# Tuning a nanobody against ribosomal protein uL5

Our target was large ribosomal subunit protein uL5 from a Planctomycetota bacterium.

Target sequence: MTTATLQKSIKELYNEQLPEVLKKHGITNKLAGPRIEKICLSMGVGRAIADGQILNVVSEHLTLLAGQKAAVTKAKKAVANFRSRIGVKIGARVTLRGERMWSFLDRLIHLAIPRIKDFRGVSPKGFDAQGNYNLGLREQALFHEIQLEKLEHNQGLNITVVIANSNEAISFDLLKALHMPFRDTAAAK

Starting nanobody, numbered sequentially rather than by an antibody scheme: QVQLAETGGGLVQPGGARTLSCAASESLFSINTMGWYRQAPGKPRELVAEIVGEGFPNYGDSLKGRFTISRDNAANTVNLQMNNLAPEDTALYYCNARVYRSDRRIVYWGQGTQVTVSS

Every structure and binding outcome here was computed, not measured.

## 1. R98K

We set the R98K mutant against the starting design, and its predicted binding was superior. In CDR3, Arg98 had hydrogen-bonded to the target's His179, whereas the lysine only grazed its Gln7. Nearby, the binder's Tyr100 left Gln7 for the target's Arg107, while the binder's Arg105 gained a hydrogen bond to Gln7 and contact with His110. Perhaps the slimmer lysine let its neighbors settle. This became the working design.

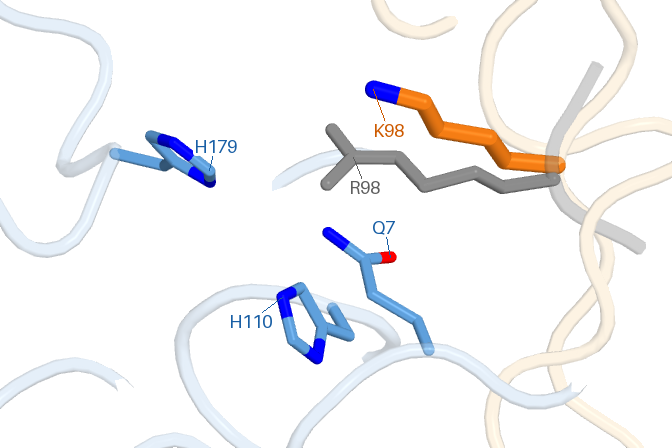
R98K near target Gln7, His110 and His179, with the old side chain gray, the new one orange and target residues blue. Here and below, any dashes link polar atoms that lie close in one sampled model; only those that persist from model to model count as bonds in the text.

## 2. F56Y and K98R

The mutant with F56Y and K98R looked, in the model, like a far worse binder than the working design. In CDR2, Phe56 had nestled against the target's loop residues Phe119, Arg120, Gly121, Pro181 and Arg183. With a hydroxyl added there and arginine restored at 98, the binder could not be placed reliably. We couldn't separate the two effects, and kept neither mutation.

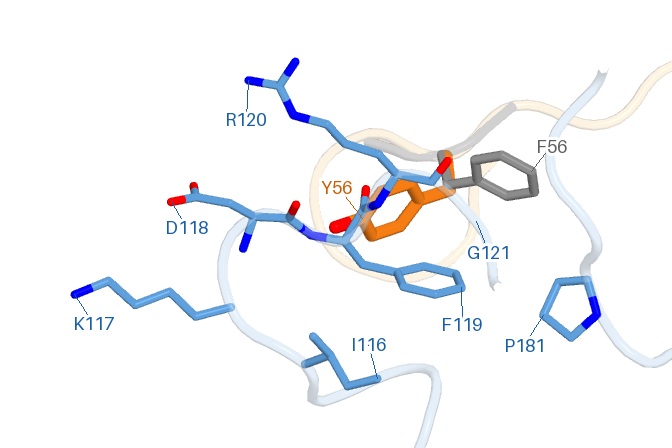
F56Y laid onto the earlier design's pose, near target residues Ile116 to Gly121 and Pro181.

## 3. R104I

Given R104I, predicted binding dropped. Arg104 in CDR3 had rested against the target's Leu6. You might think isoleucine would suit a leucine neighbor, but the mutant had no convincing docked position. Arginine's reach or charge may have mattered, so it stayed.

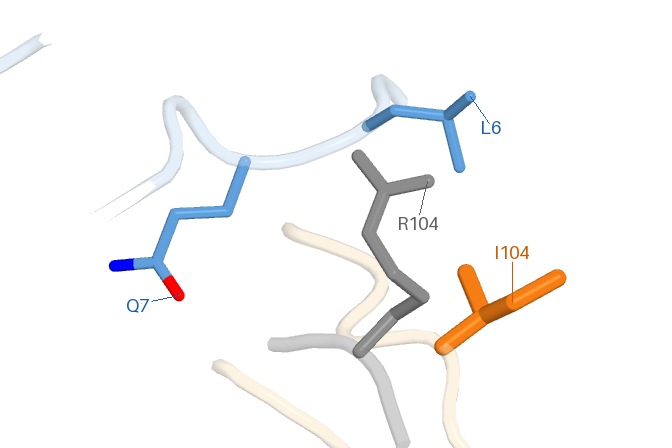
R104I beside target Leu6 and Gln7.

## 4. R105Y

R105Y was expected to weaken binding greatly. Look at what Arg105 had been doing in CDR3: it paired its backbone with the target's Gln7, and both hydrogen-bonded to and lay against Gln7 and His110. With tyrosine, the binding mode became uncertain. A rigid ring probably couldn't reproduce the contacts of a flexible chain with a charged tip, and we kept arginine.

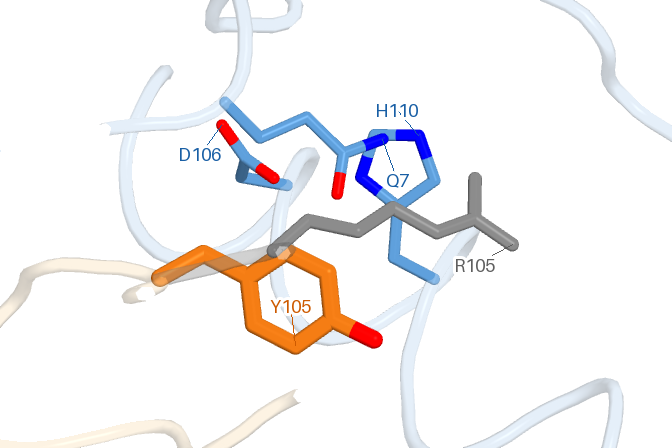
R105Y near target Gln7, Asp106 and His110.

## 5. G53Y and R105H

Honestly, the mutant with G53Y and R105H looked like a big step backward in the predictions. Gly53 in CDR2 had just brushed the target's Pro114, and tyrosine added considerable bulk there. Histidine at 105 offered less reach toward the target's Gln7 and His110, and usually carries no charge. No dependable complex emerged, and either mutation could have been responsible. Both were dropped.

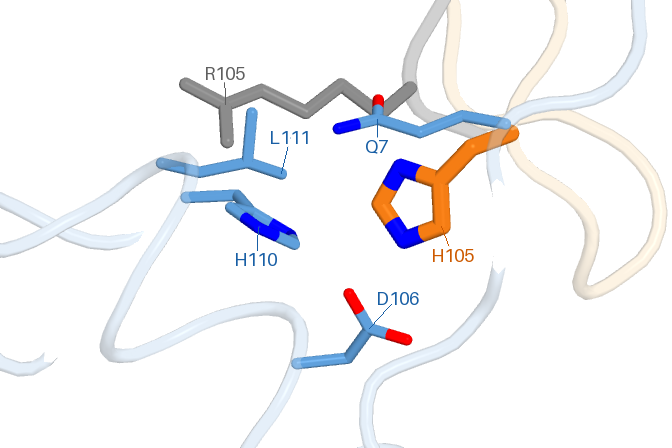
R105H near target Gln7, Asp106, His110 and Leu111.

## 6. R105T

The complex bearing R105T was likely much looser than with the working design. Threonine can form hydrogen bonds, but it was presumably too short to bridge the target's Gln7 and His110 as arginine had. The model couldn't settle on a placement, so a small polar residue served no better than a ring. Arg105 remained.

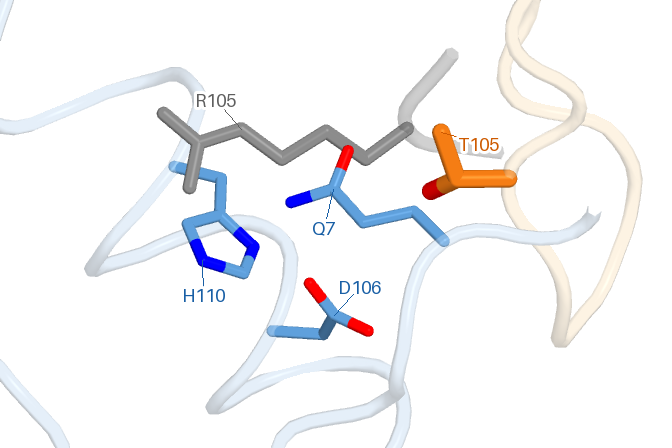
R105T near target Gln7, Asp106 and His110.

## 7. P57L and V107Q

When the mutant with P57L and V107Q was compared with the working design, its computed binding came out superior. Neither proline nor leucine at CDR2 position 57 touched the target consistently. In CDR3, Gln107 kept valine's backbone pairing with the target's Thr5 and its contact with Gln7. The binder's Phe56 actually lost touch with the target's Arg183, so the contacts didn't explain the gain. Both mutations joined the working design.

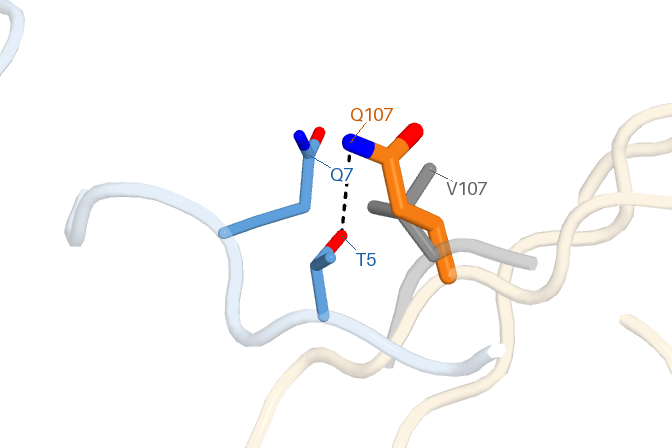
V107Q beside target Thr5 and Gln7.

## 8. R105F

The R105F mutant looked like a much poorer binder in the model. Phenylalanine's side chain has no polar group to replace arginine's hydrogen bonds to the target's Gln7 and His110, and the docking became unreliable. Hydrophobic bulk was apparently no substitute, so we left Arg105 in place.

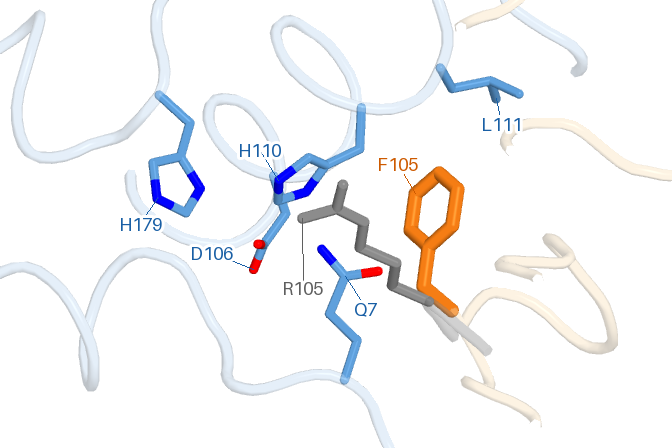
R105F near target Gln7, Asp106, His110, Leu111 and His179.

## 9. I106L

With I106L, modelled binding fell. Ile106 in CDR3 had only skimmed the target's Ala4, Thr5 and Leu6. Leucine settled against Leu6 and made a backbone hydrogen bond to Gln7, which sounded promising. But elsewhere, the binder's Asn32 lost the target's Pro114, and its Tyr100 lost the target's Arg107. The local gain may have cost the wider fit, even though the binder's Glu54 escaped a like-charge encounter with the target's Asp118. We kept isoleucine.

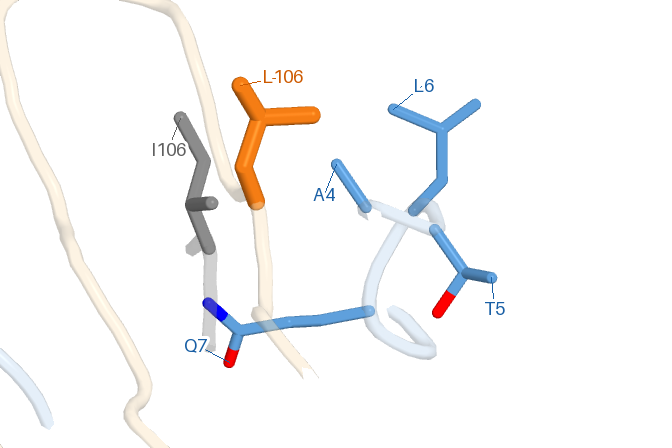
I106L alongside target Ala4, Thr5, Leu6 and Gln7.

## 10. G55F and F56Y

Together, G55F and F56Y were expected to improve binding. Gly55 in CDR2 had hardly reached the target's Phe119 and Arg120, while the new ring lay against Asp118 and Arg120. Tyr56 preserved phenylalanine's contacts with the target's Phe119, Arg120, Gly121, Pro181 and Phe182, and added a hydrogen bond to the Phe182 backbone. The binder's framework Trp109 also gained one to the target's Thr5.

Notice that F56Y had fared badly alongside K98R, so its surroundings seemed to matter. Neither mutation could claim the credit alone, and both entered the working design.

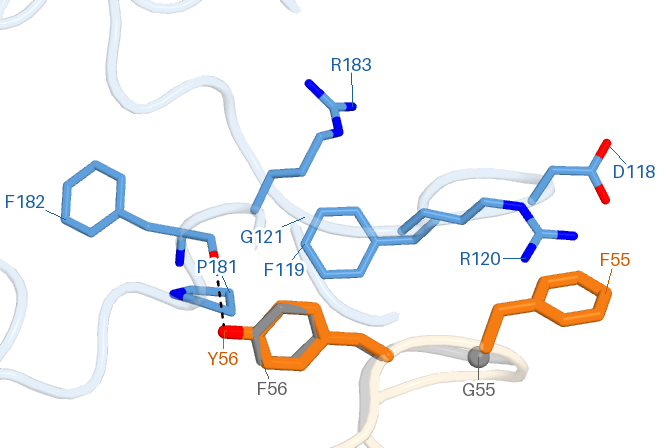
G55F and F56Y near target Asp118 to Gly121 and Pro181 to Arg183.

## 11. N58R

Frankly, the N58R mutant looked like an improvement in predicted binding. Asn58 in CDR2 had made no lasting contact in the working design, but arginine hydrogen-bonded to the backbone of the target's His179. Its longer side chain probably reached a carbonyl that asparagine couldn't. We carried it forward.

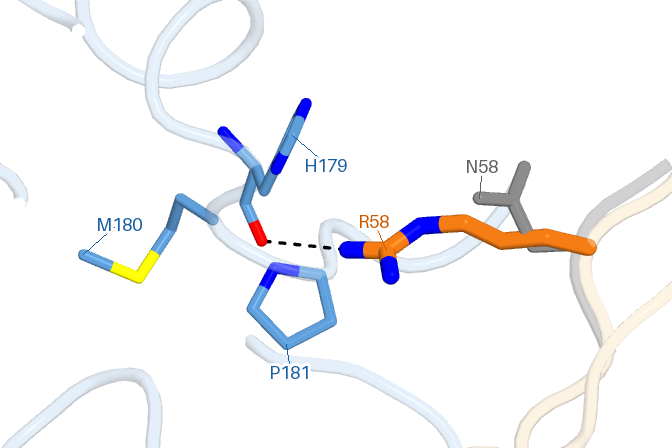
N58R near target His179, Met180 and Pro181.

## 12. G53F and R105W

The complex with G53F and R105W was likely far looser than with the working design. Phenylalanine put a ring where glycine had grazed the target's Pro114, and tryptophan replaced the arginine that had engaged its Gln7 and His110. No trustworthy arrangement was found. The earlier single mutants made position 105 a suspect, though this pair couldn't prove it. We kept neither.

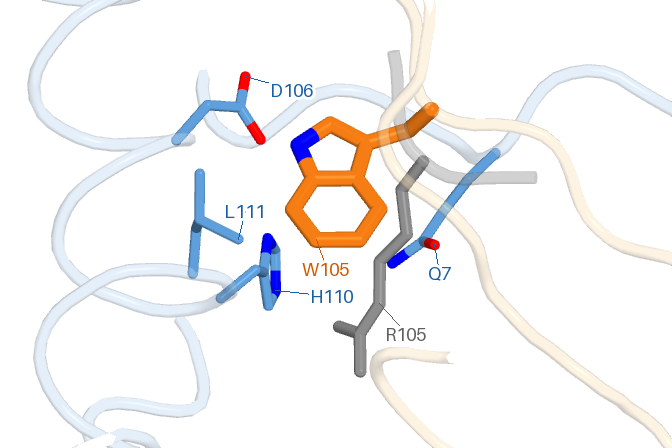
R105W near target Gln7, Asp106, His110 and Leu111.

## 13. G53A and R105P

Set against the working design, the mutant with G53A and R105P was far inferior in predicted binding. Alanine added only a methyl group near the target's Pro114. Proline removed both arginine's side chain and the backbone NH, which could have disrupted pairing with the target's Gln7. With the binder's position unresolved, that remained an inference, and both mutations were discarded.

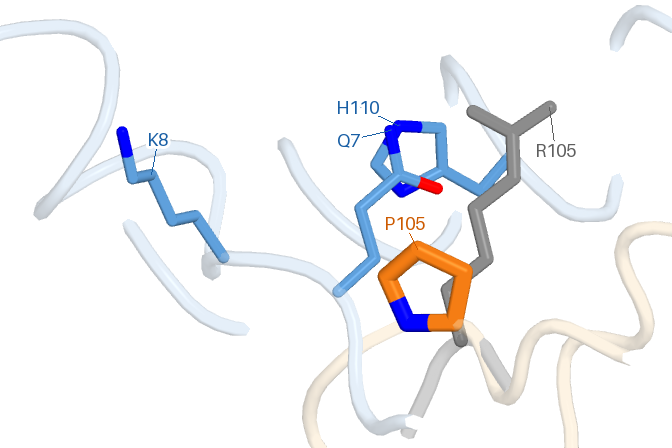
R105P laid onto the earlier design's pose, near target Gln7, Lys8 and His110.

## 14. G53F

On its own, G53F looked like a worse binder in the model. The ring went beyond glycine's glancing contact, pressing against the target's Pro114 and Arg115. However, the binder's Asn32 lost Pro114, and its Arg105 stopped lying against the target's His110. The bulk may have nudged the binder out of place, so Gly53 stayed. The milder loss here suggested that R105W had contributed to the earlier pair's collapse.

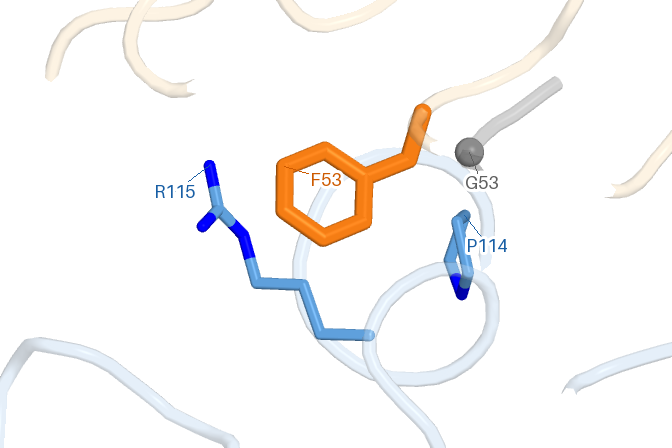
G53F beside target Pro114 and Arg115.

## 15. D103A and Y108F

Given D103A and Y108F, computed binding dropped sharply. In CDR3, Asp103 had no persistent target partner, while Tyr108 had rested on the target's Thr2 and Ala4. Removing a charge and a hydroxyl left the complex poorly defined. Either group might have supported the loop's shape, but the contacts didn't tell us. Both original residues stayed.

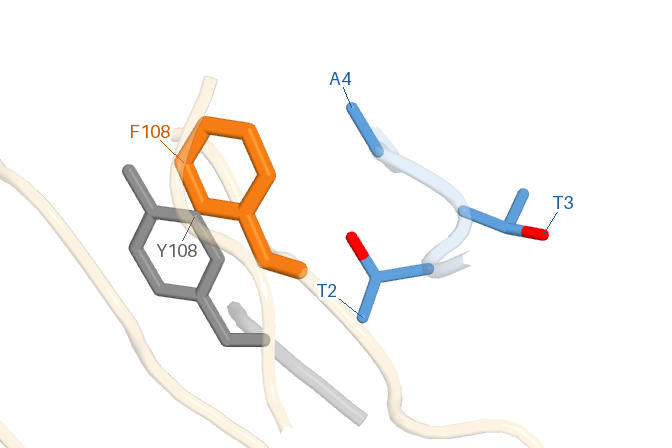
Y108F beside target Thr2, Thr3 and Ala4.

## 16. Y56V

Y56V was expected to weaken binding severely. Tyrosine had spanned the target's Phe119 to Gly121, Pro181 and Phe182, whereas valine held on to none of them. The binder's Phe55 shifted from the target's Asp118 toward Phe119 and Gly121, and its Leu57 reached Pro181. Meanwhile its Asn32 lost the target's Pro114, and its Lys64 lost a salt bridge to Asp184. The neighbors apparently couldn't make up for the missing ring, so we kept tyrosine.

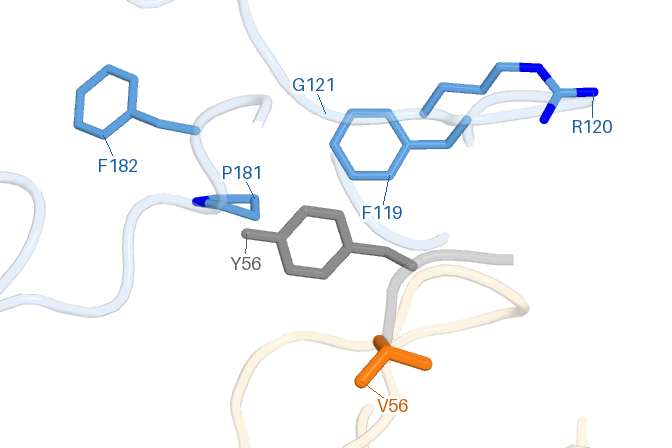
Y56V near target Phe119, Arg120, Gly121, Pro181 and Phe182.

## What this target wanted

The best design carried G55F, F56Y, P57L, N58R, R98K and V107Q. It was predicted to bind far better than the starting nanobody, with a confidently modelled interface.

Final sequence: QVQLAETGGGLVQPGGARTLSCAASESLFSINTMGWYRQAPGKPRELVAEIVGEFYLRYGDSLKGRFTISRDNAANTVNLQMNNLAPEDTALYYCNAKVYRSDRRIQYWGQGTQVTVSS

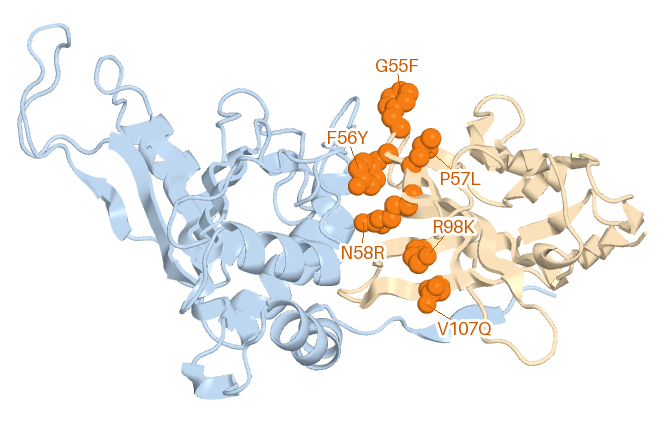
The whole final complex, with the target pale blue, the binder pale orange and side chains that differ from the start as orange spheres.

So what did the predictions favor? First, they favored backbone pairing of binder residues 105, 107 and 109 with the target's Gln7, Thr5 and Thr3. Position 105 needed arginine's long, polar side chain at Gln7 and His110, and every mutant that replaced it fared far worse. Around it, they favored Lys98, Arg104 and Ile106, with Tyr100 lying against the target's helix from Asp106 to Leu111.

Second, they favored an aromatic ring at binder position 56, between the target's loops around Arg120 and Pro181, best as tyrosine paired with Phe55. Arginine at 58 added a hydrogen bond to the target's backbone. Leu57 and Gln107 helped as a pair, for unclear reasons.

The predictions argued against replacing Arg105, shrinking residue 56, adding bulk at Gly53, or changing Asp103 and Tyr108 together. And as I106L and G53F suggested, a new local contact could be a poor trade when established ones slipped elsewhere.